Student: How does a nanobody grip a surface of strands and loops where small hydrophobic side chains lie among charges and amides?

Tutor: It has to cover the nonpolar parts without burying polar groups that have no partner. Here that surface belongs to an NAD(+) kinase from Bacteroidota. Every structure and binding outcome we discuss is computed, and none is measured.

Student: The target sequence is: MAVKALAQRTYVEDRRTLIHVDANISLFGEVPYALNEFTLLKRDVNSMIKIHTYLNGEFLNTYWADGLIVAPDSQSFVITPVAPHNLNVRPIVVPDDNVISFEIESRGDQVICSLDARREIVHKDVQLAIRKEQFTVNLLRLSENNFLQTLHNKLTWGLDKRN

The starting nanobody is: QVQLQESGGGLVQAGGSLRLSCTASGRDASKYNMGWFRQAPGKDREFVAAIFWFGIPFDNAGSVKGRFTISRDNAKNTVYLQMNSLKPEDTAVYYCAANERASWSVNDPDVYWGQGTQVTVSS

A model of the two together, with the target as the first chain:
């Protein structure tokens, strides 16, 4: 099915930007990038954390919340707090050519980082930066989309690697 | 723990160019953000430019935007400040700095400082 669709050009390409995570420790191994999101969460169930957020080294905002989500969307990053102390805090949208970095205040010594579904526990003093990955991926979408997941996995490395 | 050695200062005519270098050594030197501050006579030390440990620059200070370019060579743990279109008001002692944090303050006790290099721009 998928091979026939490729030969007949009955597919739609969906070019996706990826998030890249830089850290001052070894984090997420050989796959420090994600398609969907980066998440920073408190580990201590009894208290929120404060997340001082910077764009290219310049202060953006302090979130007092259970955590923070950064997701790519339309040449932008969307920064969304998780269960914020101020119940009416809205997402902030910034261009995806910014580097987003954090300084964390927490009663507990550790926080949880996740990159899509991969989770790691780190010390709150970790230095993290989120940026656009240098390469993109092309998702091929057909009416029979299950076969495209296999093809996508084989095609993504190197298709749009930029320096 | 981190030691910084600056070089490249000197006297230059207005409109000229100069390139500063700073080499970091010591434990985990490659994990530091690096940057430049400057201090003119009678003034406070001010931020000029910085670059993340992974090689992407911060936004430069407004007064030098478009004229100064920061870069780094991670193999040598060396950061460079290319200063073009120099003006007399760029005259200052330029300090290399290293910081694990992305947020910088002159008073931050975790910032490592070089000894400074004099840049003098004559009219």
């Amino acid at each position: 099915m998928a091979v026939k669709a490729l030969a007949q050009r009955t597919y739609v390409e969906d070019r996706r930007t990826l998030i890249h995570v830089d850290a001052n420790i070894s984090l997420f191994g050989e796959v420090p990038y994600a398609l969907n999101e980066f998440t920073l969460l408190k580990r201590d169930v009894n208290s929120m954390i404060k997340i001082h957020t910077y764009l290219n080294g310049e202060f953006l905002n302090t979130y007092w919340a259970d955590g923070l989500i950064v997701a790519p969307d339309s040449q932008s990053f969307v920064i969304t707090p998780v269960a914020p102390h101020n119940l009416n805090v809205r997402p902030i949208v910034v261009p995806d050519d910014n580097v987003i970095s954090f300084e964390i205040e927490s009663r507990g010594d550790q926080v949880i980082c996740s990159l899509d579904a991969r989770r790691e526990i780190v010390h709150k003093d970790v230095q993290l930066a989120i940026r656009k990955e240098q390469f993109t991926v092309n998702l091929l979408r057909l009416s029979e989309n299950n076969f495209l997941q296999t093809l996508h996995n084989k095609l993504t490395w190197g298709l749009d690697k930029r320096n | 723990q981190v030691q910084l050695q600056e070089s490249g200062g000197g006297l230059v005519q207005a409109g000229g160019s100069l390139r500063l270098s700073c080499t970091a050594s010591g434990r985990d030197a490659s994990k530091y953000n690096m940057g430049w501050f400057r201090q003119a006579p009678g003034k406070d030390r001010e931020f000029v430019a910085a670059i993340f440990w992974f090689g992407i620059p911060f936004d430069n200070a407004g007064s030098v935007k478009g004229r100064f370019t920061i870069s780094r060579d991670n193999a040598k743990n060396t950061v460079y400040l290319q200063m073009n279109s120099l003006k007399p008001e760029d005259t200052a002692v330029y300090y290399c700095a290293a910081n694990e944090r992305a947020s910088w303050s002159v008073n931050d006790p975790d910032v490592y400082w070089g000894q400074g290099t004099q840049v003098t721009v004559s009219s």

Numbering runs sequentially along each chain, with no antibody scheme. What does the binder replacement p.Ser103Met do in CDR3?

Tutor: It underperforms in silico, so serine stays. Both side chains rest against target Tyr54, and the longer methionine finds no new partner. Meanwhile, binder Lys31 loses its hydrogen bond to the target's Asn24 backbone, and binder Phe54 and Ile56 leave target Arg131 and Val99, respectively. Those losses may explain the result.

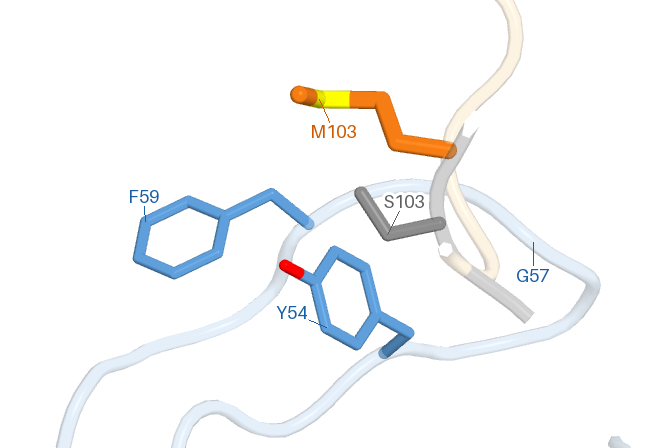
Binder p.Ser103Met near target Tyr54, Gly57 and Phe59, with the old side chain gray, the new one orange and target residues blue. In every panel, a dashed line is a polar contact in that particular model; the text counts only contacts that most of the models share.

Student: What about p.Arg101Gly, in the same loop?

Tutor: This also underperforms in silico and is dropped. Arginine lies against target Glu103, which glycine only grazes. Binder Trp53, Glu100 and Ala102 gain contacts, but binder Phe54 loses target Val99 and Arg131. In this pose, the gains apparently fail to cover the cost.

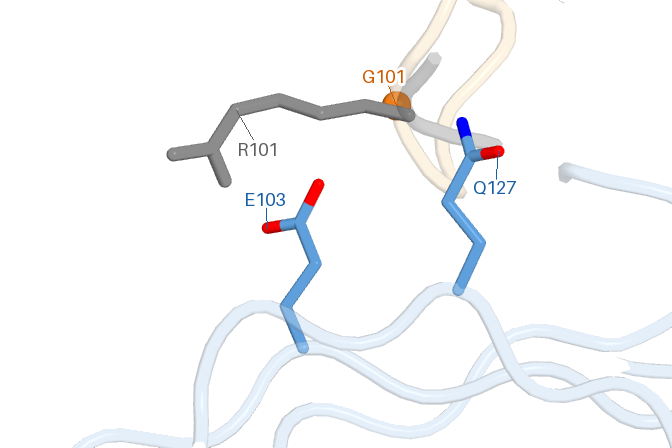
Binder p.Arg101Gly with target Glu103 and Gln127.

Student: And p.Phe58Leu in CDR2?

Tutor: It outperforms the starting design in silico and becomes the parent sequence. Phenylalanine sits on target Asn56 and Gly57, whereas leucine meets Asn56 and Val99, a natural aliphatic partner. The pose shifts too: binder Asn33 hydrogen-bonds to target Gln127, the Lys31 bond disappears, and binder Phe52 moves from target Val99 to Ala129. The benefit may come from this whole reseating.

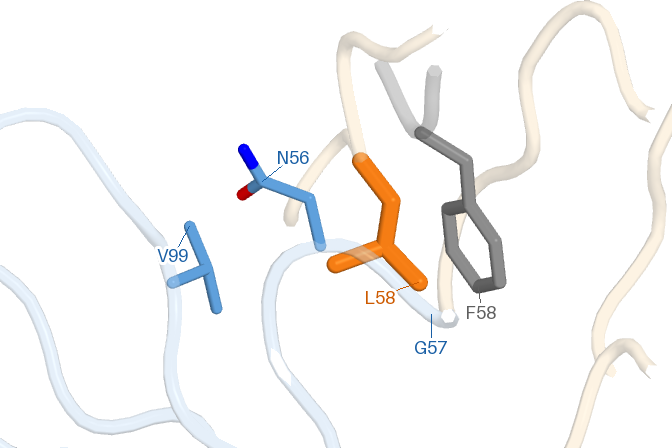
Binder p.Phe58Leu with target Asn56, Gly57 and Val99.

Student: How does p.Pro57Asn fare next door?

Tutor: The variant underperforms in silico, and proline remains. Either residue merely brushes target Val99, but with asparagine, binder Phe52 loses target Ala129. Proline restricts the backbone, so it may help by holding CDR2 in shape.

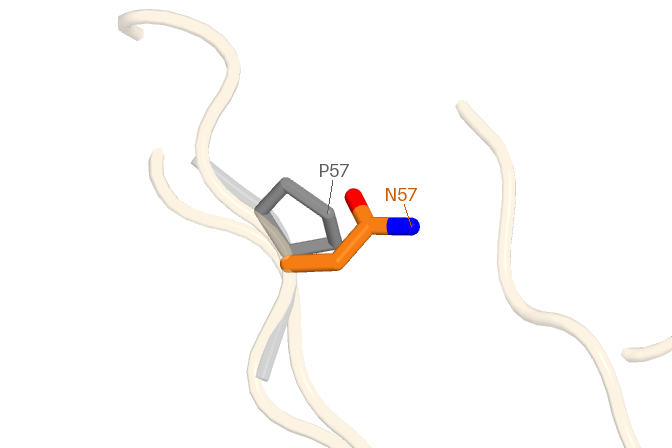
Binder p.Pro57Asn, with no target residue close enough to draw.

Student: What happens with p.Ile56Val?

Tutor: Valine outperforms isoleucine in silico and is carried forward. It keeps the branched hydrophobic shape with one carbon fewer, and touches the same target residues: Asp22, Val99 and Ala129. The contacts do not explain the gain.

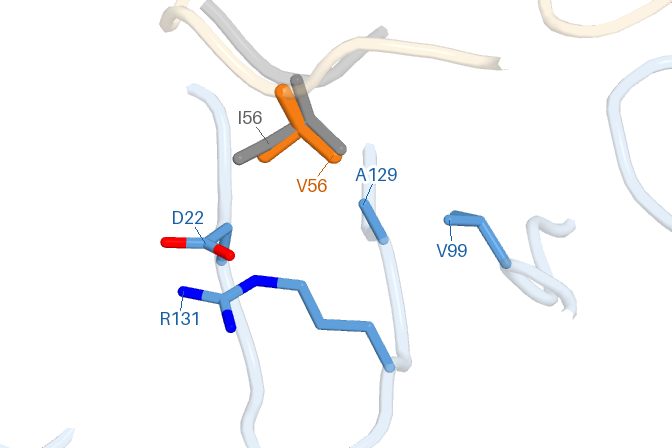
Binder p.Ile56Val with target Asp22, Val99, Ala129 and Arg131.

Student: Suppose the next round tries p.Ser103Glu.

Tutor: It underperforms in silico by a wide margin and is discarded. Serine touches target Tyr54, but the glutamate variant has no reliable pose to compare. A new negative charge near target Glu103 could be unwelcome in this parent sequence, though that is conjecture.

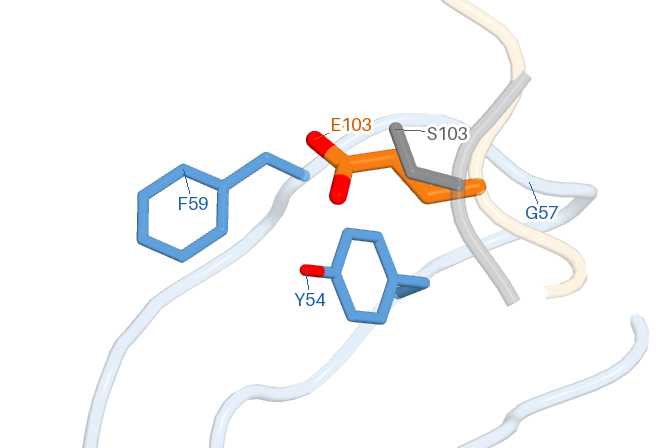
Binder p.Ser103Glu, laid onto the earlier design's pose, with target Tyr54, Gly57 and Phe59.

Student: What does p.Phe54Met do in CDR2?

Tutor: It heavily underperforms in silico, so phenylalanine stays. The ring spans target Asp22, Ala23, Asn24, Gln127 and Ala129, and with methionine the binder cannot be placed confidently. A flexible chain probably cannot stand in for that broad, rigid face.

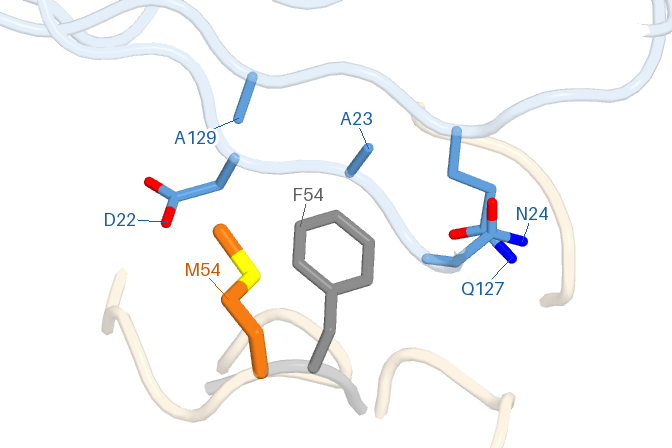
Binder p.Phe54Met with target Asp22, Ala23, Asn24, Gln127 and Ala129.

Student: And p.Arg101Gly, now alongside Leu58 and Val56?

Tutor: This time it outperforms the parent sequence in silico and is kept. Arginine forms a salt bridge with target Glu103, while glycine scarcely reaches that residue, so the contacts offer no explanation. An exposed salt bridge can be worth little, and glycine's flexibility may suit the shifted pose. The same replacement can fare differently as its surroundings change.

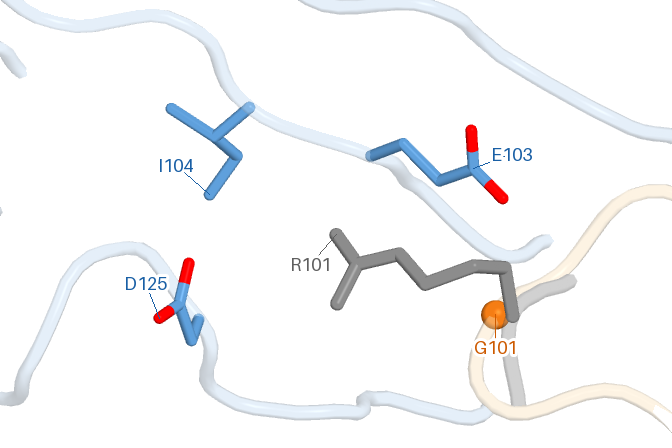
Binder p.Arg101Gly with target Glu103, Ile104 and Asp125.

Student: Where does p.Phe54Tyr lead?

Tutor: Tyrosine underperforms severely in silico and is rejected. No dependable pose replaces phenylalanine's fit across the patch around target Ala23 and Ala129. The only addition is a hydroxyl, which may lack room or a hydrogen-bond partner there.

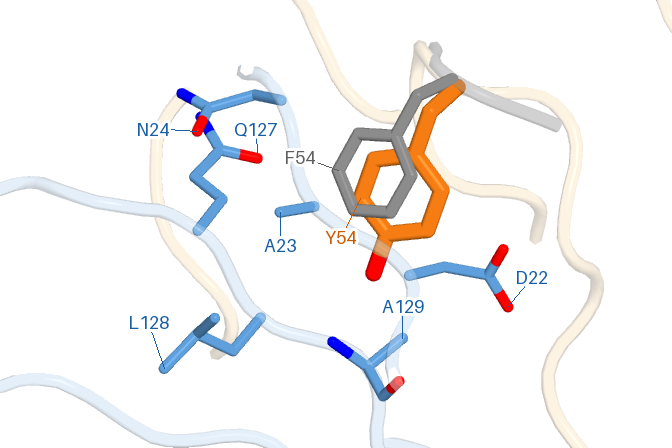
Binder p.Phe54Tyr, laid onto the earlier design's pose, with target Asp22, Ala23, Asn24, Gln127, Leu128 and Ala129.

Student: And p.Phe54Leu?

Tutor: It too underperforms greatly in silico, leaving phenylalanine in place. Leucine is hydrophobic but shorter and not flat, and its pose on that patch is uncertain. Together, these replacements suggest that the site needs a flat ring with a nonpolar tip.

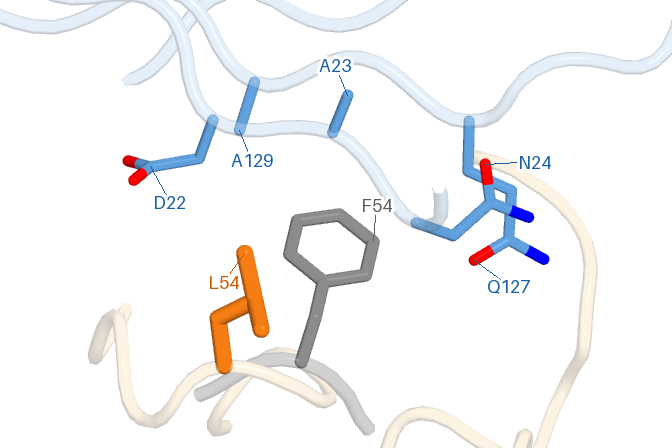
Binder p.Phe54Leu with target Asp22, Ala23, Asn24, Gln127 and Ala129.

Student: What about p.Phe52Leu, also in CDR2?

Tutor: In silico it underperforms by a long way and is not kept. Phenylalanine presses on target Ala129, which leucine hardly reaches. Binder Asn33 and Ser103 lose hydrogen bonds to target Gln127 and Glu103, respectively, and binder Val56 leaves target Val99. Binder Asp59 also approaches the like-charged target Asp97. The ring seems to brace the wider interface.

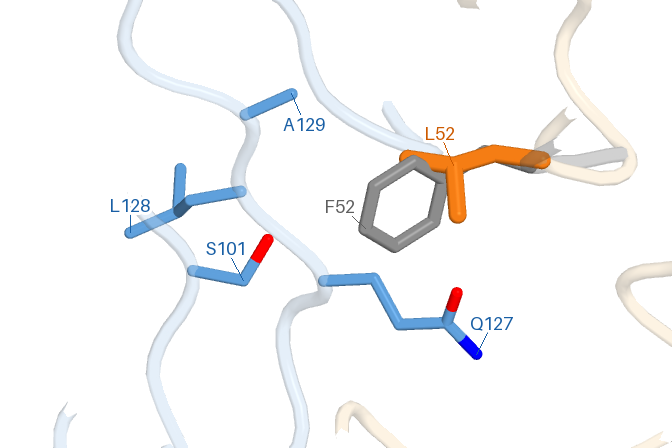
Binder p.Phe52Leu with target Ser101, Gln127, Leu128 and Ala129.

Student: How does p.Trp53Ser compare?

Tutor: Serine outperforms tryptophan in silico and joins the parent sequence. Tryptophan leans on target Asn24, whereas serine just skims target Gln127. Binder Val56 loses target Val99, and binder Lys65 loses a salt bridge to target Asp97. Those losses cannot explain a gain, but perhaps a small polar residue fits better beside these amides than a bulky ring.

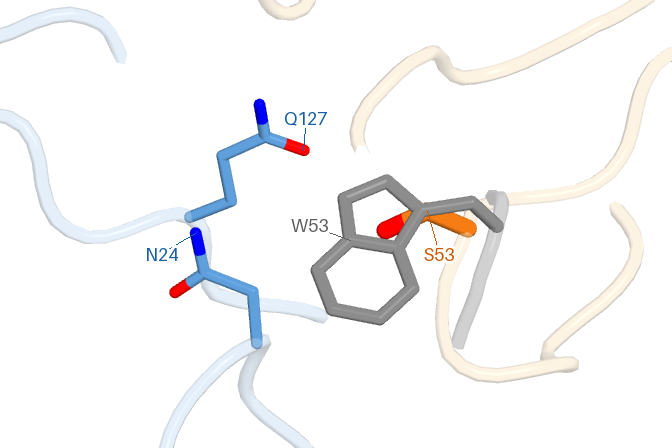
Binder p.Trp53Ser with target Asn24 and Gln127.

Student: What does p.Ser103Glu do in this parent sequence?

Tutor: It roughly ties in silico, so serine stays. Glutamate rests on target Tyr54 as serine does. The binder's Val56 and Lys65 contacts return, while its Ala102 leaves target Ser101. The earlier penalty therefore depends on context. Gly101 and Ser53 have both entered the binder since then, and we cannot tell which matters.

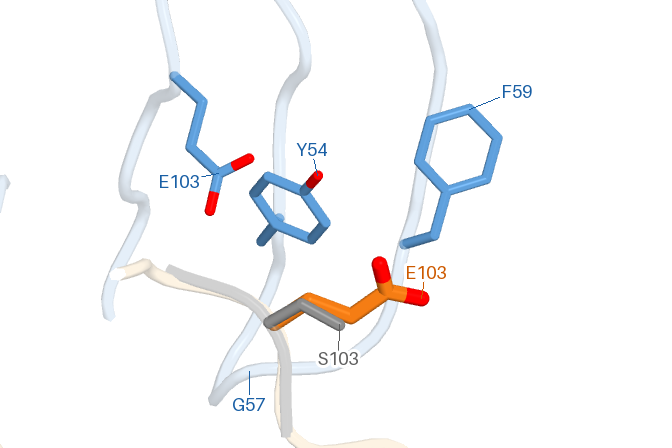
Binder p.Ser103Glu with target Tyr54, Gly57, Phe59 and Glu103.

Student: And p.Ala29Phe in CDR1?

Tutor: The two designs perform about equally in silico, and alanine remains. Neither residue touches the target consistently, so the ring probably has nothing to cover. Elsewhere, binder Phe52 gains target Ser101, while binder Val56 and Ala102 lose target Ala129 and Ser101, respectively.

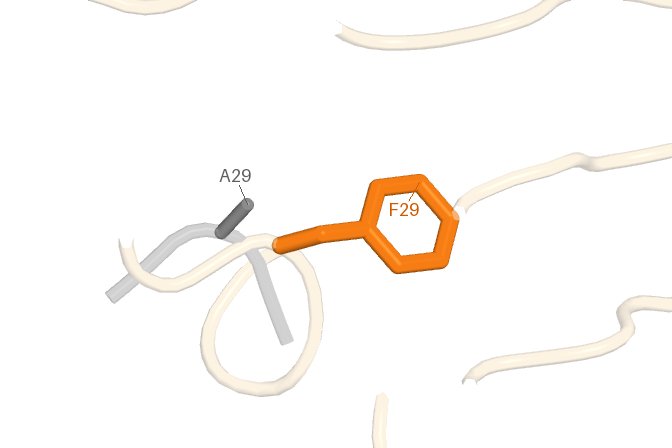
Binder p.Ala29Phe, with no target residue close enough to draw.

Student: What comes of p.Asp59Ala in CDR2?

Tutor: It draws level in silico and is not adopted. Both residues contact target Asn56, and the alanine variant adds a backbone hydrogen bond to it. Neither that bond nor the carboxylate appears decisive.

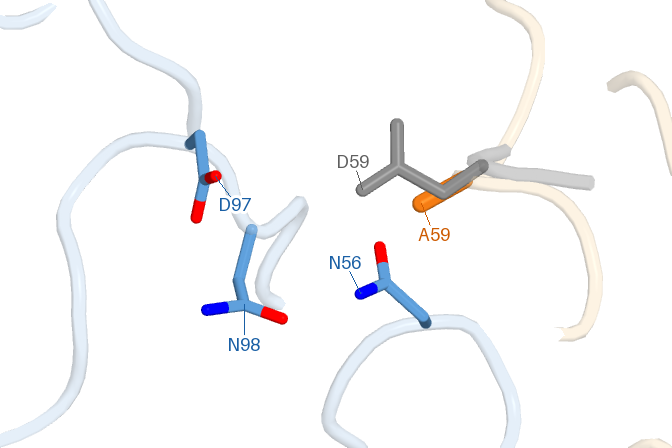
Binder p.Asp59Ala with target Asn56, Asp97 and Asn98.

Student: Which design comes out best overall?

Tutor: The one combining p.Phe58Leu, p.Ile56Val, p.Arg101Gly and p.Trp53Ser. It far outperforms the start in silico, and its interface is predicted with confidence.

Its sequence is: QVQLQESGGGLVQAGGSLRLSCTASGRDASKYNMGWFRQAPGKDREFVAAIFSFGVPLDNAGSVKGRFTISRDNAKNTVYLQMNSLKPEDTAVYYCAANEGASWSVNDPDVYWGQGTQVTVSS

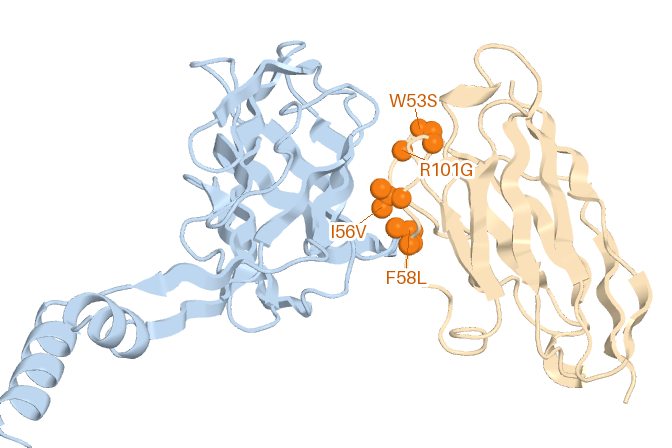
The whole final complex, with the target pale blue, the binder pale orange and side chains that differ from the start as orange spheres.

Student: So what does this target want from a binder?

Tutor: The predictions favor a hydrophobic CDR2 with specific shapes. Binder Phe54 covers target Asp22, Ala23, Asn24, Gln127 and Ala129, with binder Phe52 also on Ala129. Compact aliphatic residues suit the neighboring spots: binder Val56 on target Asp22 and Ala129, and binder Leu58 on target Asn56 and Val99. Proline is preferred at binder position 57, and small residues at 53 and, in this background, 101.

Around that core, binder Asn33 and Glu100 hydrogen-bond to target Gln127. Binder Ala102 and Trp104 make backbone hydrogen bonds with target Glu103 and Gly57, respectively, while binder Ser103 rests on target Tyr54.

The models argue against leucine at binder position 52 and against methionine, tyrosine or leucine at 54. They show no benefit from a longer side chain at 103 or a ring at 29. An extra contact, even a salt bridge, is not enough to expect tighter binding.